# Side-chain changes in a nanobody against a DUF5655 domain-containing protein

The target was a DUF5655 domain-containing protein from Mycobacteriaceae: MTVVDDWQRTCSEFRIEEIWTGVFASGFGEVGDGRSFSFHTEQHRLVVDIYRPRLAGPVPHDEDVVARGSRHLFEIDVTDERSLAAAVRDVVSGLTR

The starting nanobody, numbered sequentially along its chain, was: QVQLQESGGGLVQPGGSLRLSCAASGDISSFYASGWYRQSPGKQRELVATISSRGRTYHVYSVKGRFTISRENAKNAWYLQMNSLKPEDTGVYYCHAEISVSTESWGQGTQVTVSS

Predicted structure:
């Protein structure tokens, strides 16, 4: 095992684990620093919850939320996976800076 | 902290008009969005209309064609022109600012009552 291989195995990156497109879009993923997130659409906004690291169980609860953010859906096509994923990435990035 | 103040609410007969104004305590040109929500007794607060920093607008179906949102960056304000008012439009109207993905602000609310 090389030093490069070890480094890459321990590096986490932002990723979306599940994404469901449509008028009622939703999904979840990983921030890249041990925190997870979920998202959904609500009243013409994309809403994102960031959860604390090392959750007690497999499903996060309201008390696990450490940040919440949103943005309007203007210029976001929630029926297009790439458009939705890019918007989710932008909101998560804005919440974790 | 950005503070928002609504004005223009009141009592009006069905079919009448009102114009709501929201004044912000700071520069609104960089807000992601500005909007109006309303709440009827016993119901949750619901979106009425929103306008983006680039002037794109969204109105919920129940007010399309009757209400028009607009904004005036020079006055740090946005507005809701409400025409053809119906009793169903009765409620407390709140202005709302989406300042950033993590920051929003709400007004105190202004009562709109549409009754014969």
């Amino acid at each position: 095992m090389t030093v490069v291989d070890d480094w890459q195995r321990t590096c986490s990156e932002f990723r979306i684990e599940e994404i469901w497109t449509g008028v009622f879009a939703s999904g979840f993923g990983e921030v890249g620093d041990g925190r997870s997130f979920s998202f959904h659409t609500e009243q013409h906004r994309l809403v994102v919850d960031i959860y604390r690291p090392r959750l007690a169980g497999p499903v996060p609860h309201d008390e696990d939320v450490v940040a919440r953010g949103s943005r309007h859906l203007f210029e976001i096509d929630v029926t297009d996976e790439r458009s939705l994923a890019a918007a989710v990435r932008d909101v998560v990035s804005g919440l974790t800076r | 902290q950005v503070q928002l103040q609504e004005s223009g609410g009141g009592l009006v007969q069905p079919g009448g008009s009102l114009r709501l104004s929201c004044a912000a305590s700071g520069d609104i040109s960089s807000f992601y969005a500005s909007g109006w929500y309303r709440q009827s007794p016993g119901k949750q607060r619901e979106l009425v209309a929103t306008i983006s920093s680039r002037g794109r607008t969204y109105h919920v179906y129940s007010v399309k064609g009757r209400f028009t949102i607009s904004r005036e960056n020079a006055k740090n304000a946005w507005y809701l022109q409400m025409n053809s008012l119906k009793p169903e439009d009765t409620g407390v109207y709140y202005c709302h600012a989406e300042i950033s993905v993590s920051t929003e602000s709400w007004g105190q609310g202004t009562q709109v009552t549409v009754s014969s």

All structures and binding outcomes here were predicted by computer, not measured.

## The target's loops and neighbouring strands

The first mutant was Y58L, in the binder's CDR2, where the tyrosine lay against target loop residues H44 and F74. In this variant, predicted recognition of the target was poorer than in the parent sequence. No reliable bound arrangement emerged, perhaps because leucine lacks a flat ring to lay against these aromatic side chains. The edit was dropped.

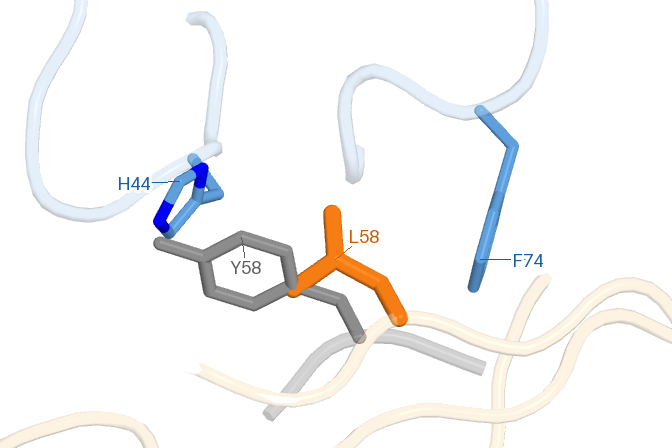
Y58L beside target H44 and F74, with the old side chain gray, the new one orange and target residues blue. These views use one predicted model apiece and draw its polar contacts as dashes; the text follows the consensus of the predictions, so the two can differ.

E98Q changed a CDR3 glutamate that formed a salt bridge with target R45, rested on target R71 and H72, and hydrogen-bonded to the H72 backbone. Following this edit, the complex showed greatly improved predicted binding. The glutamine hydrogen-bonded instead to target R45 and to target S70, including its backbone. An amide can donate as well as accept hydrogen bonds, which probably suited this strand better than a carboxylate did. E98Q became part of the parent sequence.

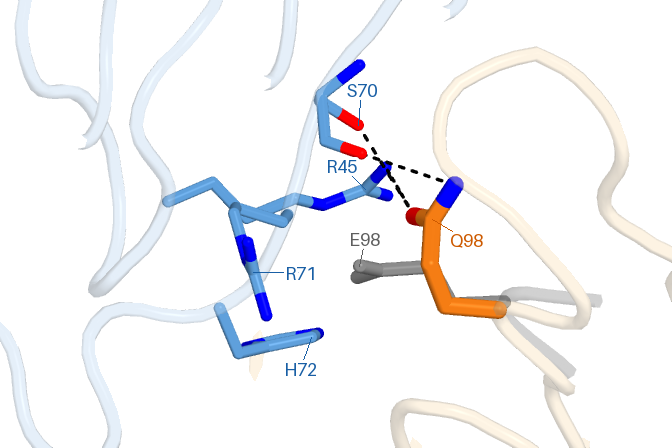
E98Q with target R45, S70, R71 and H72.

S52N enlarged a CDR2 serine that sat against target F74. With it in place, the binder appeared in the prediction to roughly match the parent sequence. Asparagine still touched F74, although binder Y58 no longer did. A slightly larger polar group seemed tolerable but offered no advantage, so serine stayed.

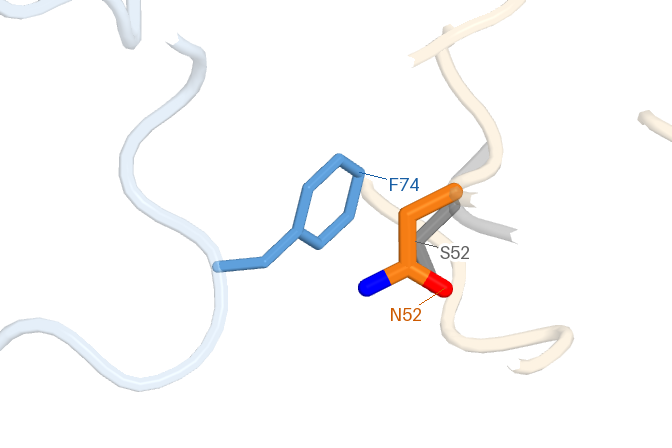
S52N next to target F74.

E104D shortened a CDR3 acid that formed a salt bridge with target R45. Relative to the parent sequence, predicted binding deteriorated. Aspartate kept the bridge, but binder Y58 lost contact with target F74. Reaching the arginine with a shorter side chain may have shifted the binder, and glutamate was retained.

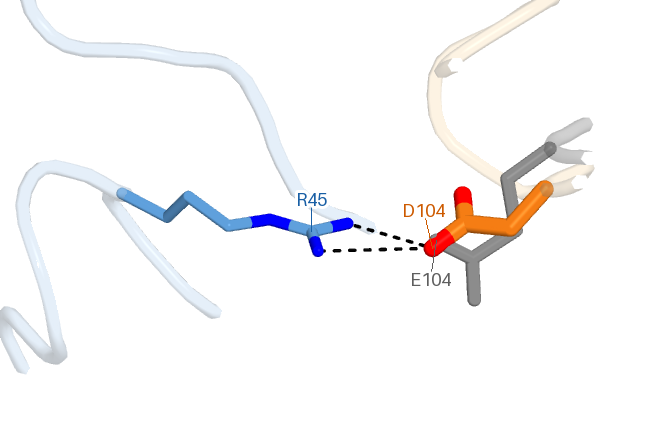
E104D next to target R45.

Y58L was then tested with Q98 present, again replacing the ring that met target H44 and F74. The binder was predicted to hold the target much less firmly than the parent sequence did. Leucine touched both residues, and binder A33 also reached F74. Touching the same neighbours was apparently no substitute for the shape of an aromatic ring, and Y58 stayed.

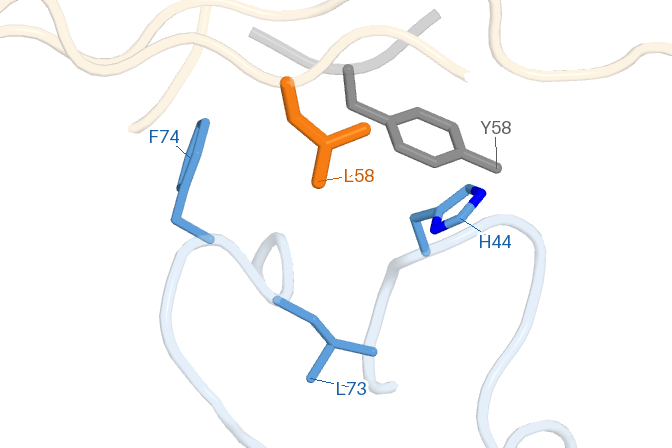
Y58L among target H44, L73 and F74.

## The target's helix and the surface around F74

The next mutant combined R56K/V101F/S102A. In CDR2, R56 lay on target F74 and formed a salt bridge with target E75. In CDR3, V101 made a backbone-to-backbone hydrogen bond with target S70 and touched target helix residues V91 and G94, while S102 grazed target R68 and L95. Together, the edits yielded a tighter predicted binder than the parent sequence.

K56 kept F74 but lost the salt bridge, and binder Y37 lost a hydrogen bond to target R45. F101 preserved the valine's contacts and extended to target R71 and D90, while A102 remained peripheral. A broad ring could plausibly cover more of the helix, where glycine leaves room, but no edit was tested alone. All three were carried forward.

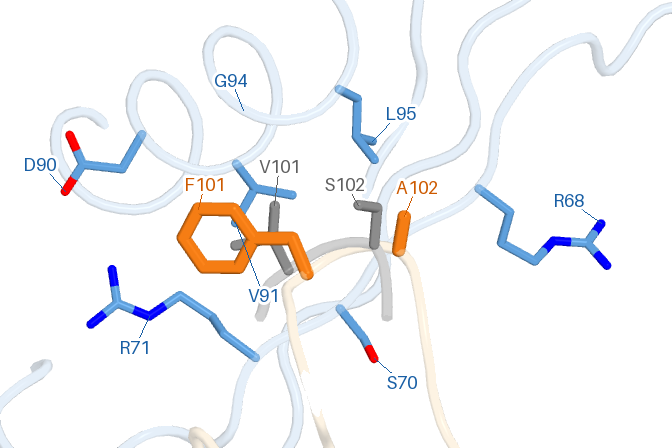
V101F and S102A with target R68, S70, R71, D90, V91, G94 and L95.

T50N replaced a CDR2 threonine nestled against target H72 and F74. Computed recognition of the target was poorer in this variant than in the parent sequence. Asparagine kept those contacts and hydrogen-bonded to H72, and binder Y37 and H96 gained hydrogen bonds to target R45. However, Y58 lost target F74, and the binder's own R45 lost its backbone hydrogen bond to target Q43. The new bonds seemingly came at the cost of overall fit, so T50 was kept.

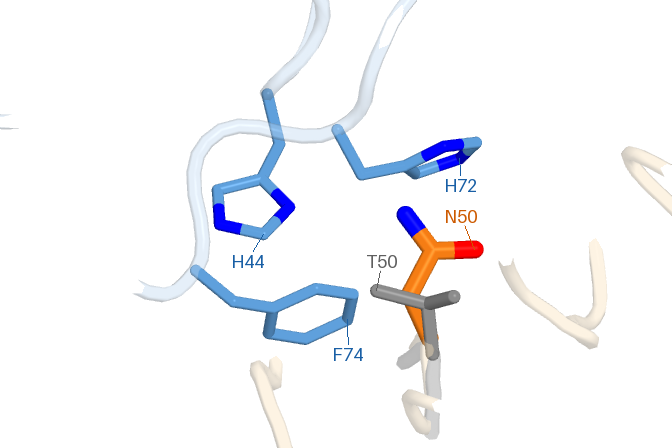
T50N with target H44, H72 and F74.

Y58L/F101V/A102V altered the tyrosine on target H44 and F74, the phenylalanine spanning the target's strand and helix, and the alanine brushing target R68, G69 and L95. Following these edits, the complex showed severely impaired predicted binding, with no dependable placement of the binder. Y58L had already been harmful alone, so the effects of the other edits could not be separated. None was kept.

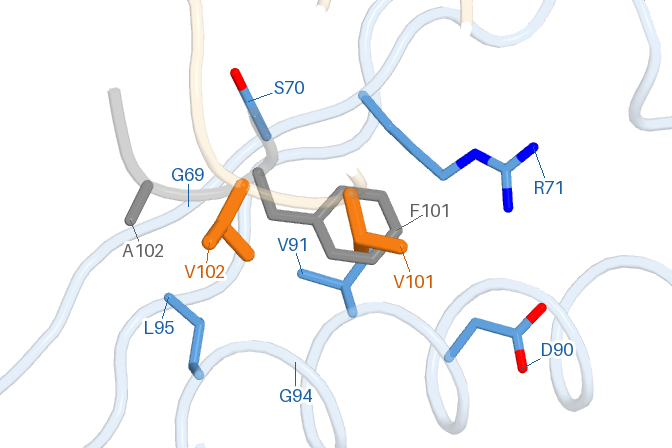
F101V and A102V with target G69, S70, R71, D90, V91, G94 and L95.

S52M returned to the serine beside target F74. With methionine in place, the binder was predicted to fall far short of the parent sequence, and no convincing complex formed. Since asparagine had been tolerated, the site probably had room for a short polar side chain but not a long hydrophobic one. The edit was discarded.

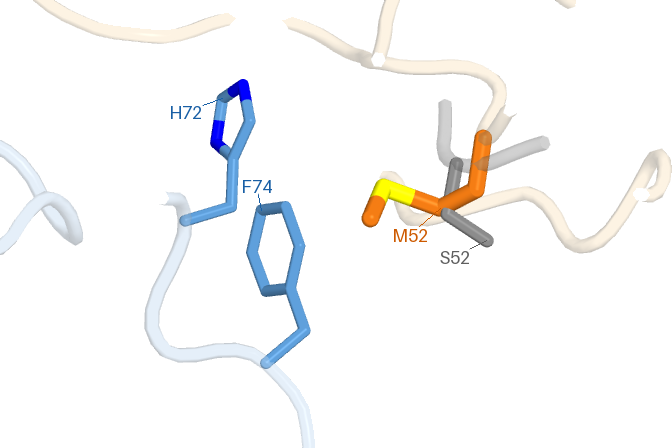
S52M near target H72 and F74.

## The margins of the interface

Y32H changed a CDR1 residue that had no steady contact with the target. Relative to the parent sequence, predicted binding improved. Histidine made no steady contact either, although the hydrogen bond from binder Q98 to the target S70 backbone, which had lapsed, reappeared. The effect may have been indirect, and the contacts did not establish a cause. Y32H was carried forward.

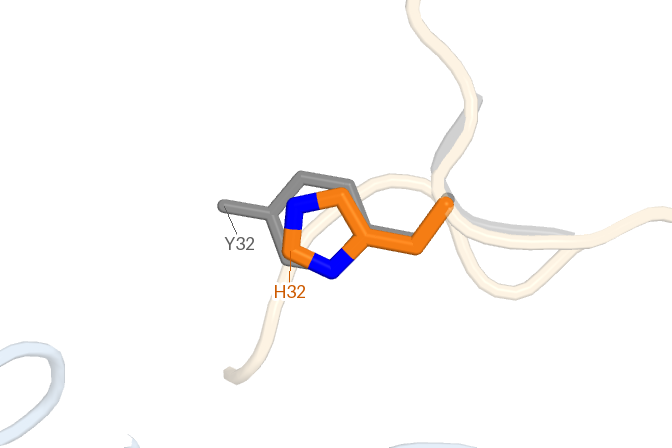
Y32H, with no target residue close enough to be drawn.

H96P altered a residue at the base of CDR3 that only skimmed target R45 and H72. With this edit, the binder's predicted hold was far weaker than that of the parent sequence, and it found no well-defined position. Proline restricts the backbone and lacks an amide hydrogen, so it may have distorted the strand leading into CDR3. H96 stayed.

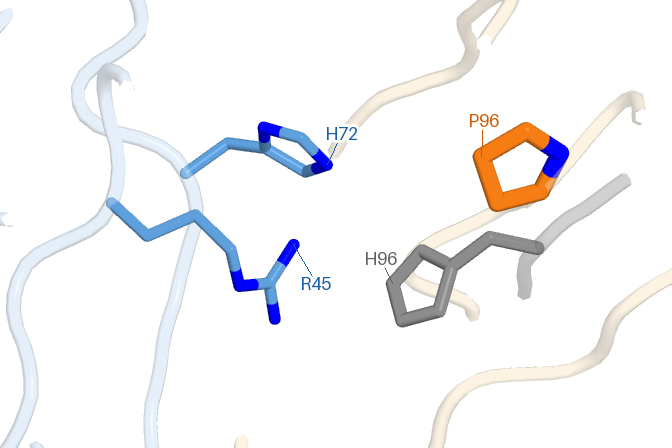
H96P near target R45 and H72.

I51M exchanged a CDR2 residue in only glancing contact with target F74. It yielded a predicted binder about equivalent to the parent sequence. Methionine was just as marginal, and binder F101 lost contact with target G94. Either hydrophobic side chain seemed adequate here, and isoleucine was retained.

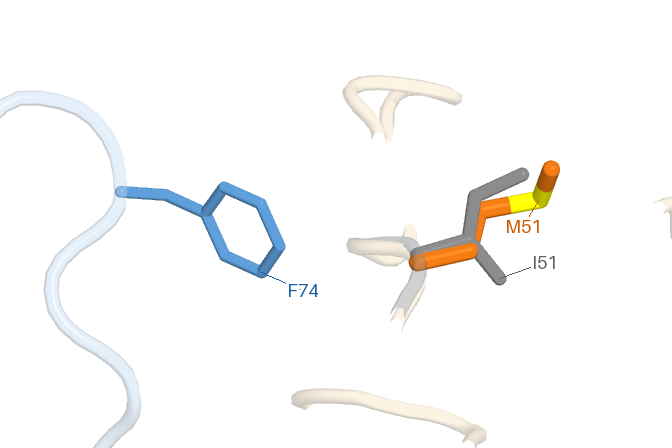
I51M near target F74.

## The CDR2 and CDR3 contact surfaces

T50H/T57L/F101E changed the threonine on target H72 and F74, another at the fringe of F74, and the phenylalanine against the target's helix. In this variant, predicted recognition was far poorer than in the parent sequence, and no credible bound arrangement emerged. Histidine may have crowded position 50, and glutamate would have put a negative charge near target V91 and the acidic D90. Neither explanation was tested separately, and the edits were dropped.

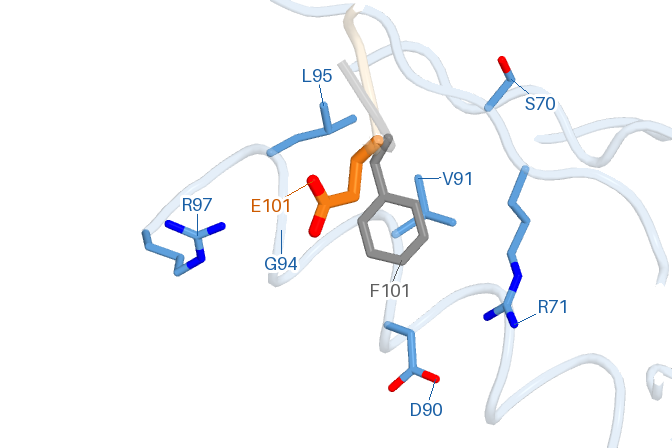
F101E, laid onto the earlier design's pose, with target S70, R71, D90, V91, G94, L95 and R97.

S52N/T57V/Y58E changed three CDR2 residues that contacted target F74, T57 only faintly and Y58 together with target H44. Following these edits, predicted binding fell far below that of the parent sequence, and the binder could not be placed reliably. S52N had been neutral earlier, so exchanging the ring at 58 for a charge was the likeliest cause, though T57V could not be excluded. None was kept.

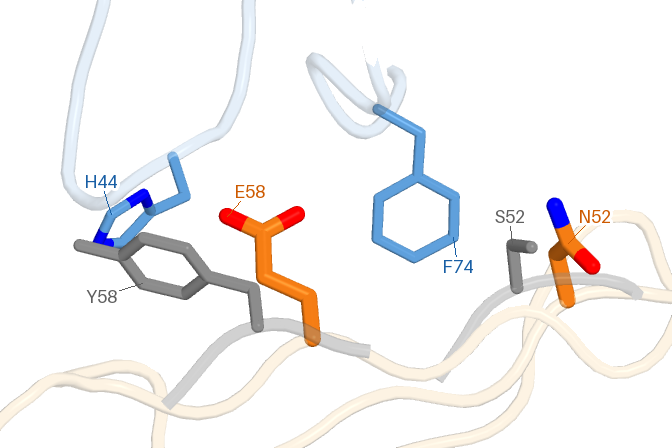
Y58E and S52N with target H44 and F74.

Q98E/F101V/A102S restored the starting CDR3. It replaced the glutamine bonded to target R45 and S70, the ring touching target R71 and the helix, and the peripheral alanine near target L95. With these edits in place, the binder was predicted to underperform the parent sequence by a wide margin.

E98 regained its salt bridge but gave up target S70, and V101 did not reach target R71 or D90. Binder H32 picked up target R71 and H72, while binder R45, L47 and T50 lost contacts. The result agreed with the earlier benefit of Q98, although the reversions were not separated. The parent sequence was unchanged.

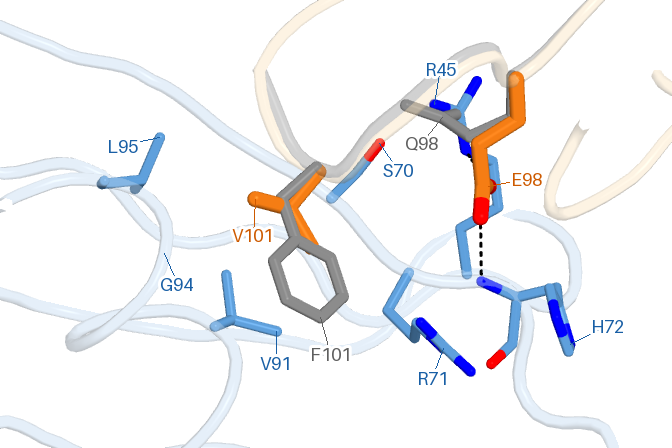
F101V and Q98E with target R45, S70, R71, H72, V91, G94 and L95.

Y58S cut back the tyrosine lying on target H44 and F74 to a small polar residue. Relative to the parent sequence, predicted binding deteriorated sharply. Serine touched F74 but not H44, and new contacts from binder A33 to F74 and a salt bridge from binder K56 to target E75 did not compensate. As with leucine, the missing ring was the probable cause, and Y58 was retained.

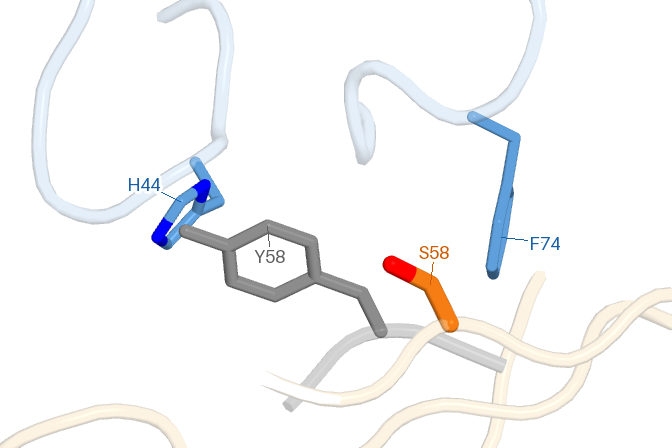
Y58S with target H44 and F74.

## What the target asked of a binder

The best design carried Y32H/R56K/E98Q/V101F/S102A and was predicted to bind far better than the starting nanobody, with a well-defined interface.

Its sequence was: QVQLQESGGGLVQPGGSLRLSCAASGDISSFHASGWYRQSPGKQRELVATISSRGKTYHVYSVKGRFTISRENAKNAWYLQMNSLKPEDTGVYYCHAQISFATESWGQGTQVTVSS

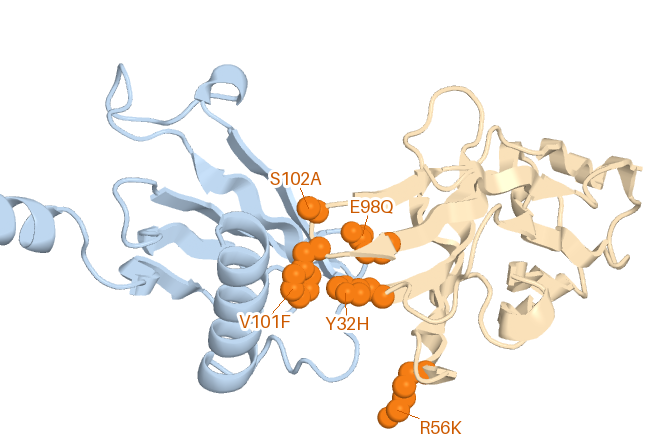
The whole final complex, with the target pale blue, the binder pale orange and side chains that differ from the start as orange spheres.

Around target H44, H72 and F74, the predictions favored tyrosine at binder position 58, threonine at 50 and a short polar residue at 52. Along the target's strands, they favored a neutral amide at 98, bonding to R45 and S70, and the longer acid, glutamate, at 104. They also favored histidine at 32, for unclear reasons.

At the target's helix, the favored design placed phenylalanine at 101, with its backbone bonded to target S70, although that ring was only tested alongside other edits. Binder A33 on target H72, binder R54 paired with target E75, and framework R45 and L47 at target Q43 also supported the modelled interface but were never varied.

The predictions argued against removing the ring at 58, a long side chain at 52, asparagine at 50, proline at 96 and a shorter acid at 104. They favored preserving the fit around target F74 and S70 over simply adding hydrogen bonds or salt bridges.